# Antibody Fv against uL30: design rounds

The target is large ribosomal subunit protein uL30 from Chloroflexota, and the binder is an antibody Fv made of a VH and a VL chain.

Target sequence: MKLLQRLKKTRRLRMMMMARLKIRWDRSQIGYPEDQRRTIRALGLRRLHQTIERDDSPTIRGMLHKVRHLISVEILEGGTK

Starting design: VH: QVQLLESGAVLARPGTSVKISCKASGFTFKNLLIHWVKQRPGQGLEWIGGNILLINVSMYDPKFQGRVTITADTSTSTVFMELSSLRSEDTAVYYCARELSLTFYYWGQGTLVTVSS VL: DIQMTQSPSSLSASVGDRVTITCKASQDINRELSWYQQKPEKAPKSLIYYAVFSVDGVPSRFSGSGSGTDYTLTISSLQPEDFATYYCLQSYDLPLTFGGGTKVEIK

Predicted complex (target, then binder):
Amino acid sequence: MKLLQRLKKTRRLRMMMMARLKIRWDRSQIGYPEDQRRTIRALGLRRLHQTIERDDSPTIRGMLHKVRHLISVEILEGGTK
Amino acid sequence: QVQLLESGAVLARPGTSVKISCKASGFTFKNLLIHWVKQRPGQGLEWIGGNILLINVSMYDPKFQGRVTITADTSTSTVFMELSSLRSEDTAVYYCARELSLTFYYWGQGTLVTVSS
Amino acid sequence: DIQMTQSPSSLSASVGDRVTITCKASQDINRELSWYQQKPEKAPKSLIYYAVFSVDGVPSRFSGSGSGTDYTLTISSLQPEDFATYYCLQSYDLPLTFGGGTKVEIK
Repeated sequence: MKLLQRLKKTRRLRMMMMARLKIRWDRSQIGYPEDQRRTIRALGLRRLHQTIERDDSPTIRGMLHKVRHLISVEILEGGTK
Repeated sequence: QVQLLESGAVLARPGTSVKISCKASGFTFKNLLIHWVKQRPGQGLEWIGGNILLINVSMYDPKFQGRVTITADTSTSTVFMELSSLRSEDTAVYYCARELSLTFYYWGQGTLVTVSS
Repeated sequence: DIQMTQSPSSLSASVGDRVTITCKASQDINRELSWYQQKPEKAPKSLIYYAVFSVDGVPSRFSGSGSGTDYTLTISSLQPEDFATYYCLQSYDLPLTFGGGTKVEIK
């Protein structure tokens, strides 16, 4: 039970070992749909050229993909939590 | 400086075993996920398996399970791959690589294993 | 197992050409795909992660696109140093599987 449960959860364990991401807001959201503007604020970006750090996750990656044309992303080695 | 350093090339006979190593150094994040990747001469890349060092949990491609054992020594940040019952098709370069955010971001230099009859 | 069909297996192109390389997955992999460059007798080098994001230090001429089952690596203006073999890797589910590779040769 214990070992088999652990092996069946291997993908979940891999997903918890995600990097830390450095995200920079490069391009204005002016002229883009409201959902993209909302996504920028949900990421915690408040002003153009701001840089933030977030732990990578499926949720964060979906948000980043939606606004990928407005931002840049760098993988930082030190993803912890 | 971040580095994955693999052990030296090996010449082995069929039917024997080989154990190669991958030592991680310079990483600030201690919970490493290290994979092993096989590349036969002139061929593509093939995933063998990996190890989550902090909890010493291994995962394998079923094609290799039974002949490959992947282990780790967390005190030295070293992952090992042992391949048993060697055959000529096991002649390949074996890379270790660190997964970060589902990507093999850091790679070792490769270890050539040559199996000759 | 998720099969990754990479095409073409090889191509020849001139400096300055636009090159596209595709990988098709046998099922939806939710953009959990990465691209690698490998030069002869060297370890692979990571280029693109999560289908679309460039690794730090990778020239801007390299870009990734796609979703679902269909993914593309584009080199917008081929340079002499881009002579290499390129691989995709799906990391959505175990076993992890590479595409078969694309050898890019300079004319």

Every structure and every outcome below was computed, not measured, and would need experiments to confirm it. Numbering is sequential along each chain as shown.

## 1. Round 1: VH F29->S, VH V57->E, VL R31->L, VL E32->L

In CDR-H1, F29 made a backbone hydrogen bond to target E77 and lay against G78 and G79. V57 in CDR-H2 had no steady contact. In CDR-L1, R31 sat against H65 and E32 formed a salt bridge with R11. With all four changes the design was superior by the score, and it became the template.

S29 now only grazed E77, while E57 formed a salt bridge with K9. L31 stayed against H65, L32 lightly met R61, and the unchanged VL D93 took up a salt bridge with R11. The likely reason is charge: this face of the target is rich in arginine and lysine, which suits a new acid and one arginine fewer. The four changes were not separated.

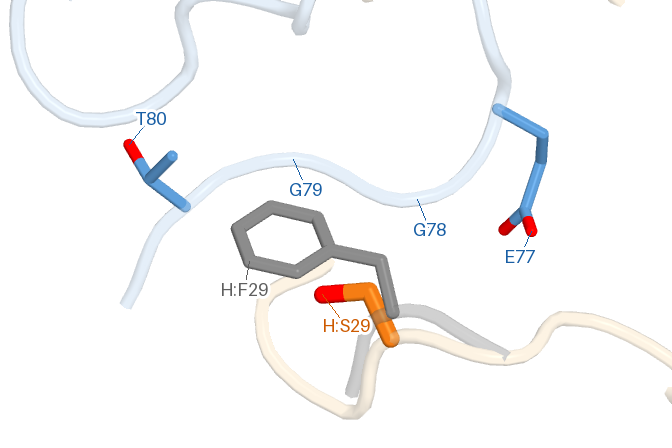
VH F29->S beside target E77, G78, G79 and T80, with the old side chain in gray, the new one in orange and the target's residues in blue. Dashes in these pictures mark polar contacts in a single prediction; the text follows the consensus of the predictions, so the two can differ.

## 2. Round 2: VH L100->G, VH S101->T, VL Y50->W, VL F53->V

In CDR-H3, L100 rested on target A19, I75 and E77, and the S101 side chain hydrogen-bonded to D56 and to the backbone of A19. In CDR-L2, Y50 lay against R61, and F53 filled a spot beside L64, R68 and V73. The model predicted a large loss, and the template stayed as it was.

The changed design could not be placed reliably on the target, so its new contacts cannot be read. Glycine has no side chain to replace leucine's greasy one, and valine is smaller than phenylalanine, so lost hydrophobic contact is a plausible cause. Nothing here shows which change mattered most.

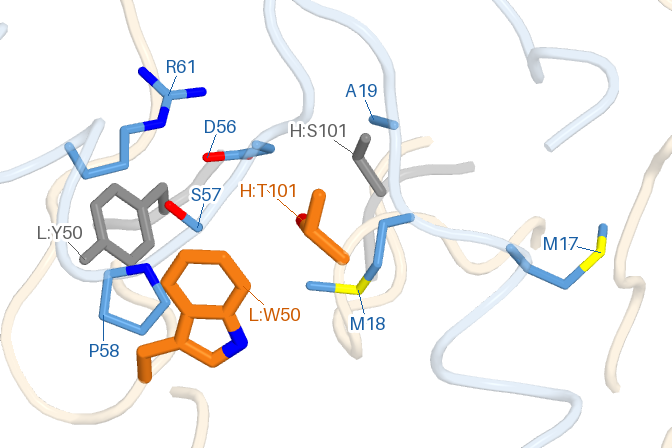
VH S101->T and VL Y50->W, with target M17, M18, A19, D56, S57, P58 and R61.

## 3. Round 3: VH F27->E

F27, in CDR-H1, lay against target E77. Next to it, T28 held the same glutamate with both its backbone and its side chain. This single change was predicted to diminish binding, so F27 was kept.

E27 only brushed G78. Both T28 hydrogen bonds disappeared, as did the contact between L100 and E77, and a new hydrogen bond from VH Y106 to E77 did not make up for them. The change probably hurt because it gave up an aromatic ring and put a negative charge near an acidic residue.

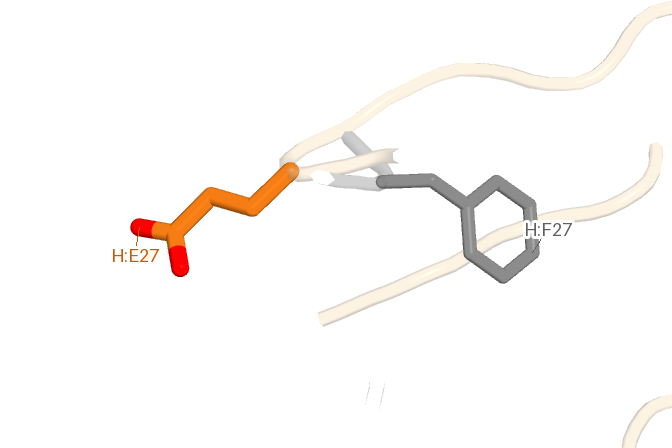
VH F27->E, with the old binder laid onto the new pose and no target residue close enough to be drawn.

## 4. Round 4: VH F27->I, VH L102->W

This round tried a greasy but non-aromatic residue at F27, still in contact with target E77. It also enlarged L102 in CDR-H3, which rested on M18. By the model, the pair was less likely to bind, and the template was unchanged.

W102 did reach more of the target, touching R14, M15 and M18. VL L32 settled on R61, and VL Y50 gained a hydrogen bond to the target's D56. I27, however, had no steady contact, and the T28 hydrogen bonds and the L100 contact at E77 were lost again. Isoleucine has no charge to repel E77, so the missing aromatic ring may be the common problem at position 27, though W102 could have contributed.

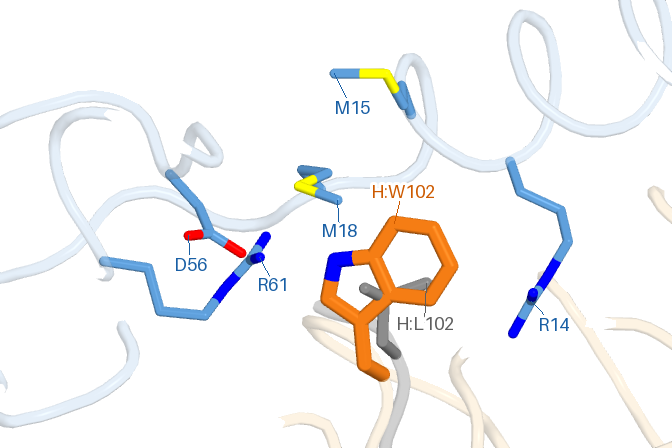
VH L102->W, with target R14, M15, M18, D56 and R61.

## 5. Round 5: VH S29->N, VL D56->E

S29 in CDR-H1 was only grazing target E77. VL D56, in CDR-L2, sat near E74, a residue of the same charge. The predicted effect was neutral, and neither change was carried forward.

N29 skimmed E77 and G79, and E56 remained close to E74. Both swaps preserved the charge at their positions and neither added a firm contact, which fits the flat result.

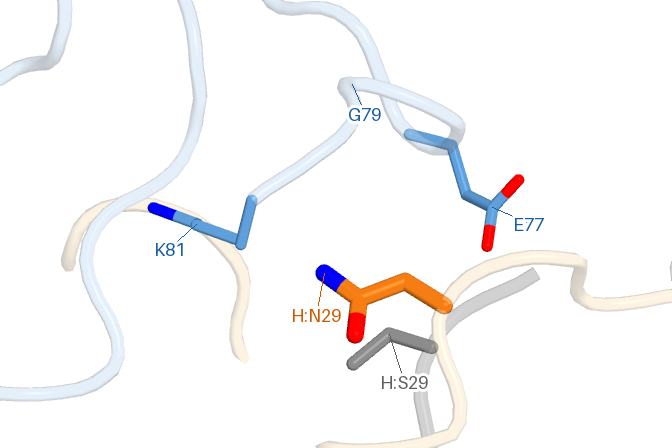
VH S29->N, with target E77, G79 and K81.

## 6. Round 6: VL L94->P

L94, in CDR-L3, rested on target R14. Replacing it was the only change in this round, and it brought a predicted gain. P94 joined the template.

The proline lay against L7, T10 and R11 instead. On the heavy chain, E57 and M59 now touched L13, and the S58 backbone hydrogen-bonded to K9. Two contacts were given up, I55 with L13 and L100 with A19. Proline is more rigid than leucine, which may help hold the loop in a favorable position, but that is an inference.

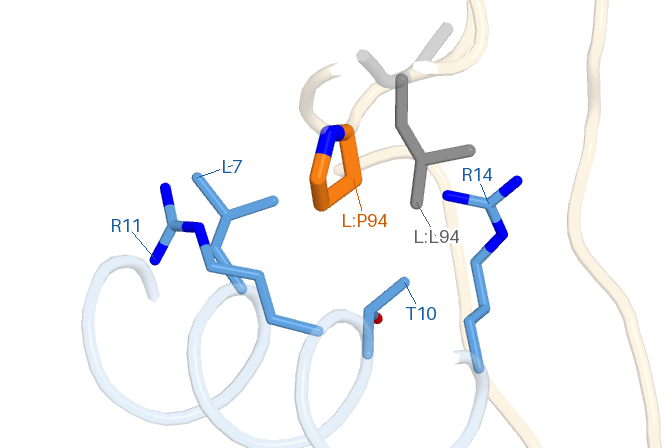
VL L94->P, with target L7, T10, R11 and R14.

## 7. Round 7: VH T103->V, VL S91->G

T103 in CDR-H3 had no steady contact with the target. S91 in CDR-L3 made a hydrogen bond to target R14, but through its backbone. Together, the two changes were predicted to boost binding, and both were carried forward.

V103 lightly met I75, and G91 kept the backbone bond to R14. In CDR-H1, T28 now touched G78 and the S29 backbone bonded to E77. A greasier residue beside I75 is a reasonable explanation, but the pair was never split, so neither change can claim the gain.

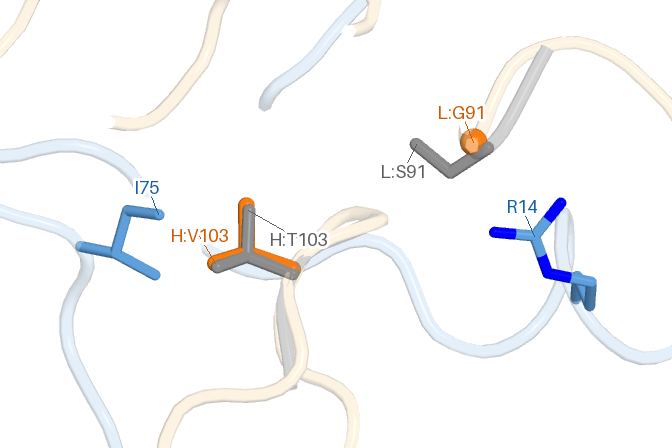
VL S91->G and VH T103->V, with target R14 and I75.

## 8. Round 8: VL L31->Y, VL P94->L

L31 in CDR-L1 rested on target H65, and P94 lay against L7, T10 and R11. The second change restored the leucine of the starting design. The result was inferior by the score, so the template kept L31 and P94.

Y31 still sat on H65, but L94 merely skimmed T10, R11 and R14. The heavy chain lost the S58 backbone bond to K9, the M59 contact with L13 and the P62 contact with L3. New contacts from I55 to L13 and from E99 to R14 did not compensate. The weaker hold at position 94 is a likely cause, though this round alone could not rule out Y31.

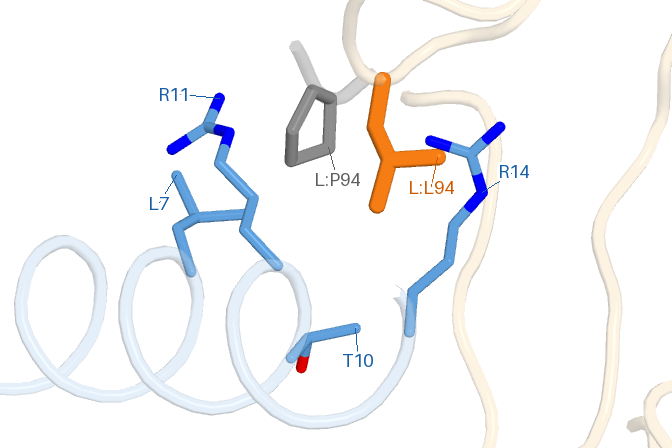
VL P94->L, with target L7, T10, R11 and R14.

## 9. Round 9: VH L100->V, VL G91->D

L100 rested on target I75 and E77, and the G91 backbone was bonded to R14. The predicted effect of changing both was strongly negative, and the template stood.

D91 formed a salt bridge with R14, and the VL Y92 backbone bonded to R11. V100 kept I75 but lost E77, and T28 lost its hydrogen bonds to E77 and its contact with G78. Valine is shorter than leucine and may fill this spot less well, although D91 could also have played a part.

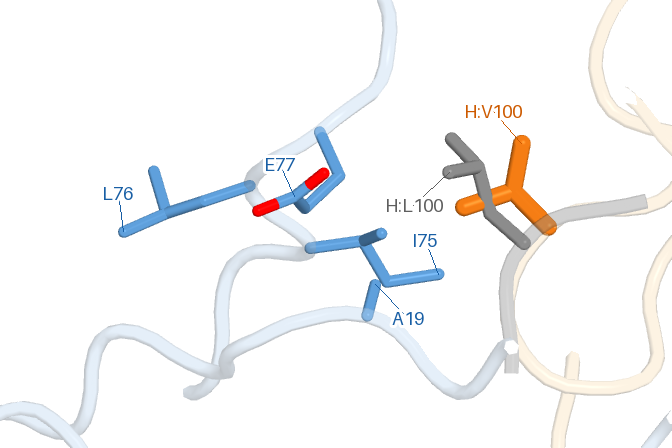
VH L100->V, with target A19, I75, L76 and E77.

## 10. Round 10: VL L31->Y

Here the tyrosine at L31, the position resting on target H65, was tested by itself. The model saw essentially no difference, and L31 was retained.

Y31 touched R61 and H65, and its side chain hydrogen-bonded to the backbone of R61 and G62. VL F53 gained I71, while VL V52 lost H65. A tyrosine can offer both a ring and a polar group, yet the extra contacts brought no predicted benefit. Since Y31 was neutral alone, P94->L becomes the likelier source of the loss in round 8.

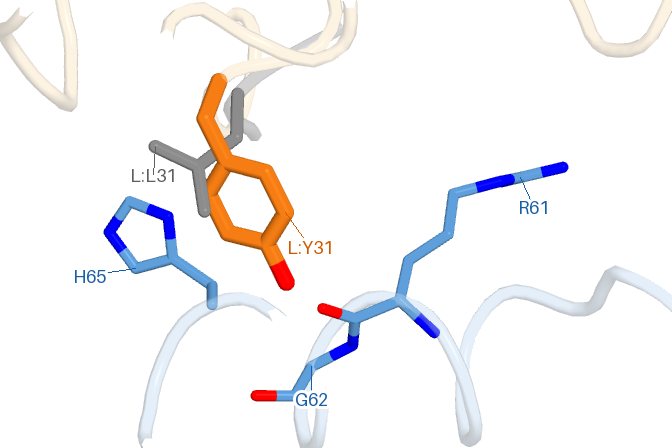
VL L31->Y, with target R61, G62 and H65.

## 11. Round 11: VH I52->N, VH I55->E, VL G91->F, VL P94->L

In CDR-H2, I52 rested on target L13 and M17, and I55 grazed M16. In CDR-L3, the G91 backbone was bonded to R14, and P94 lay against L7, T10 and R11. The four changes together were far less likely to bind, by the model, and none was kept.

N52 stayed near L13 and M17, E55 skimmed L13, F91 kept the backbone bond, and L94 held L7 and T10. The S29 bond to E77, the S58 bond to K9 and the M59 contact with L13 were all lost. A polar and a charged side chain beside greasy L13, M16 and M17 look unfavorable, but the blame cannot be divided.

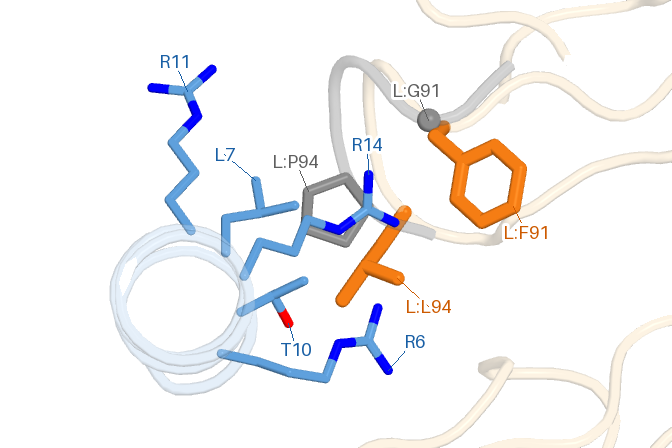
VL P94->L and VL G91->F, with target R6, L7, T10, R11 and R14.

## 12. Round 12: VH I55->M

I55, near the tip of CDR-H2, only grazed target M16. Swapping it for methionine left the prediction about level, and the template did not change.

M55 made a firmer contact with M16. Both residues are hydrophobic, so the swap kept the character of the site, which may be why so little changed.

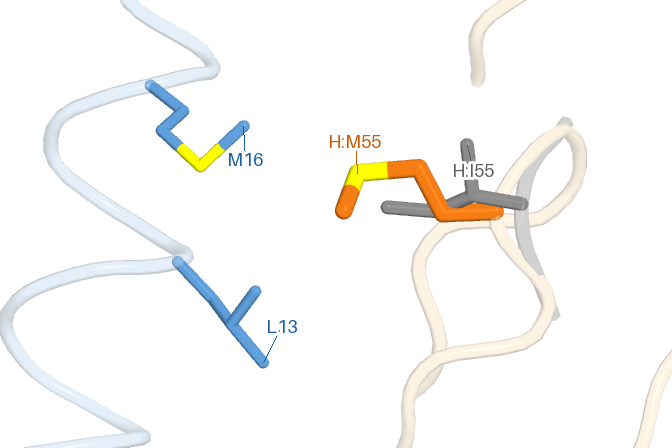
VH I55->M, with target L13 and M16.

## 13. Round 13: VH L100->T

L100, resting on target I75 and E77, was changed on its own. A large predicted loss followed, and leucine was kept.

T100 still touched both residues, so its own contacts do not explain the size of the drop. What vanished was T28's grip: both hydrogen bonds to E77 and the contact with G78. Threonine is smaller and more polar than leucine, which probably suits a site beside I75 less well.

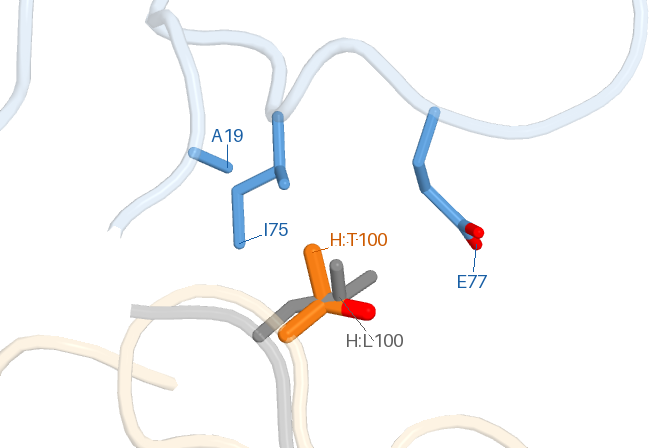
VH L100->T, with target A19, I75 and E77.

## 14. Round 14: VH S101->L, VH L102->T

The S101 side chain hydrogen-bonded to the target's D56 and to the backbone of A19, while L102 rested on M18. This pair of changes was predicted to weaken binding, and the template was kept.

L101 lay against A19, L21, D56 and I75, and VL Y50 also reached L21. T102 just skimmed R14. F27 and T28 both let go of E77. A leucine side chain cannot form the hydrogen bonds that serine made, a likely part of the loss, with T102 as a possible second part.

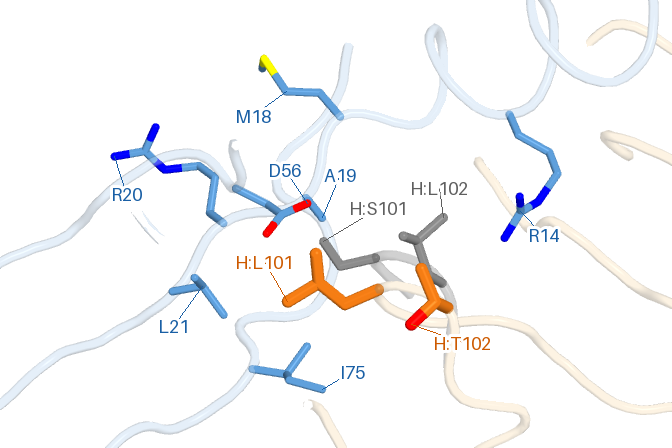
VH S101->L and VH L102->T, with target R14, M18, A19, R20, L21, D56 and I75.

## 15. Round 15: VH I52->V, VH L53->M, VH L102->H, VL P94->L

I52 rested on target L13 and M17, L53 had no steady contact, L102 touched M18, and P94 lay against L7, T10 and R11. Changing all four gave a predicted loss, and none entered the template.

H102 gained a hydrogen bond to R14, and I55, VL Y50 and VL F53 picked up L13, L21 and I71. But V52 and L94 only grazed their neighbors, M53 still touched nothing, and the S29 and S58 backbone bonds and the M59 contact with L13 were gone. Smaller valine probably covers L13 and M17 less well, though this is only one of four changes.

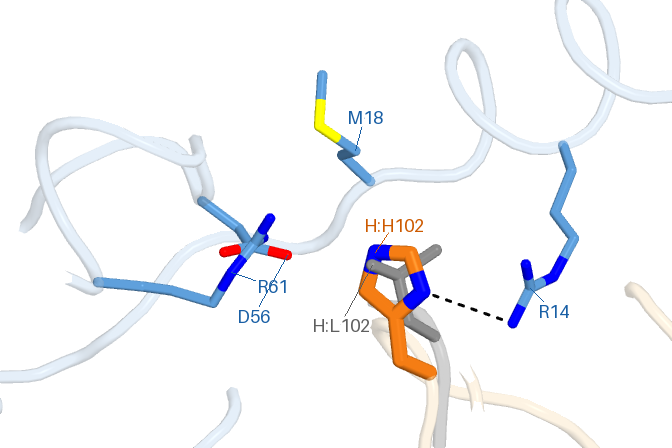
VH L102->H, with target R14, M18, D56 and R61.

## 16. Round 16: VH R98->Y, VH S101->Y, VH Y105->F, VL V52->P

In CDR-H3, R98 held target E77 through a salt bridge and also bonded to its backbone, S101 bonded to D56 and the A19 backbone, and Y105 rested on I75. V52 in CDR-L2 touched H65 and R68. The combination was far inferior by the score, and the template survived.

No dependable placement on the target came out of the model, so the new contacts are unknown. Tyrosine lacks the positive charge that R98 offered E77, a plausible contributor among four.

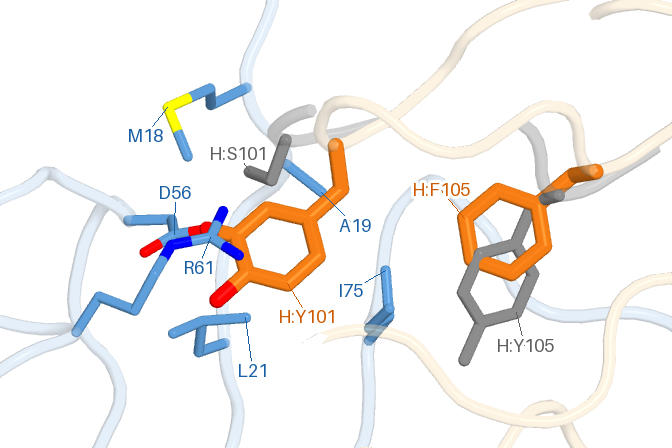
VH S101->Y and VH Y105->F, with target M18, A19, L21, D56, R61 and I75.

## Final design

The best design was the template set in round 7. It carries VH F29->S, V57->E and T103->V, and VL R31->L, E32->L, S91->G and L94->P. The model predicts it to be far better than the starting design.

Final design: VH: QVQLLESGAVLARPGTSVKISCKASGFTSKNLLIHWVKQRPGQGLEWIGGNILLINESMYDPKFQGRVTITADTSTSTVFMELSSLRSEDTAVYYCARELSLVFYYWGQGTLVTVSS VL: DIQMTQSPSSLSASVGDRVTITCKASQDINLLLSWYQQKPEKAPKSLIYYAVFSVDGVPSRFSGSGSGTDYTLTISSLQPEDFATYYCLQGYDPPLTFGGGTKVEIK

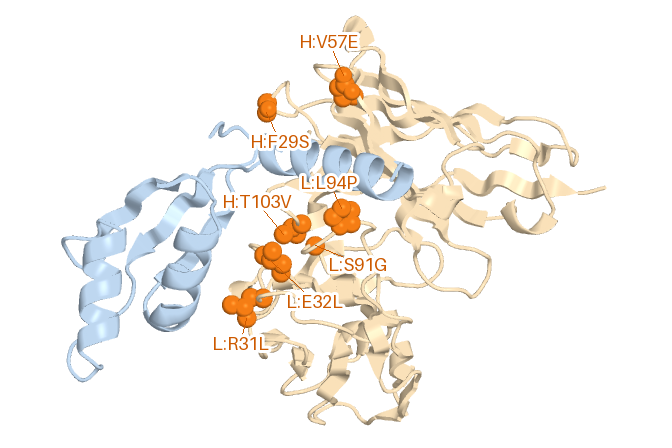
The whole final complex, with the target in pale blue, the binder in pale orange and the side chains that differ from the start as orange spheres.

## What this target wants from a binder

The predictions favor matching charges on a strongly basic surface. VH E57 pairs with target K9, VH E99 with R14, and VL D93 with R11. At the acidic E77 the need is reversed: VH R98 supplies a positive charge, T28 adds hydrogen bonds, and F27 adds an aromatic ring. Both replacements of F27 scored worse, one of them tested alone.

VH L100 is the clearest hydrophobic anchor. Threonine alone caused a large predicted loss, and glycine and valine appeared in combinations that fared as badly. Beside it, S101 is best left as a small residue that can hydrogen-bond, and L102 as leucine, although their replacements were only tested in company. A greasy residue at VH 52 suits L13 and M17, with the same caution.

In the light chain, proline at 94 has the best support. It helped alone, and all three combinations that returned it to leucine scored worse, each losing the S58 bond to K9 and the M59 contact with L13. Glycine at 91 works through its backbone, and the aspartate and phenylalanine tried there came only in losing combinations.

Some positions look tolerant: VL 31 accepts leucine or tyrosine, VH 55 isoleucine or methionine, and VH 29 serine or asparagine. The predictions advise against acids near E77, shortened or polar side chains at VH 100, and judging a change by its contacts alone, since several designs gained contacts and still scored worse.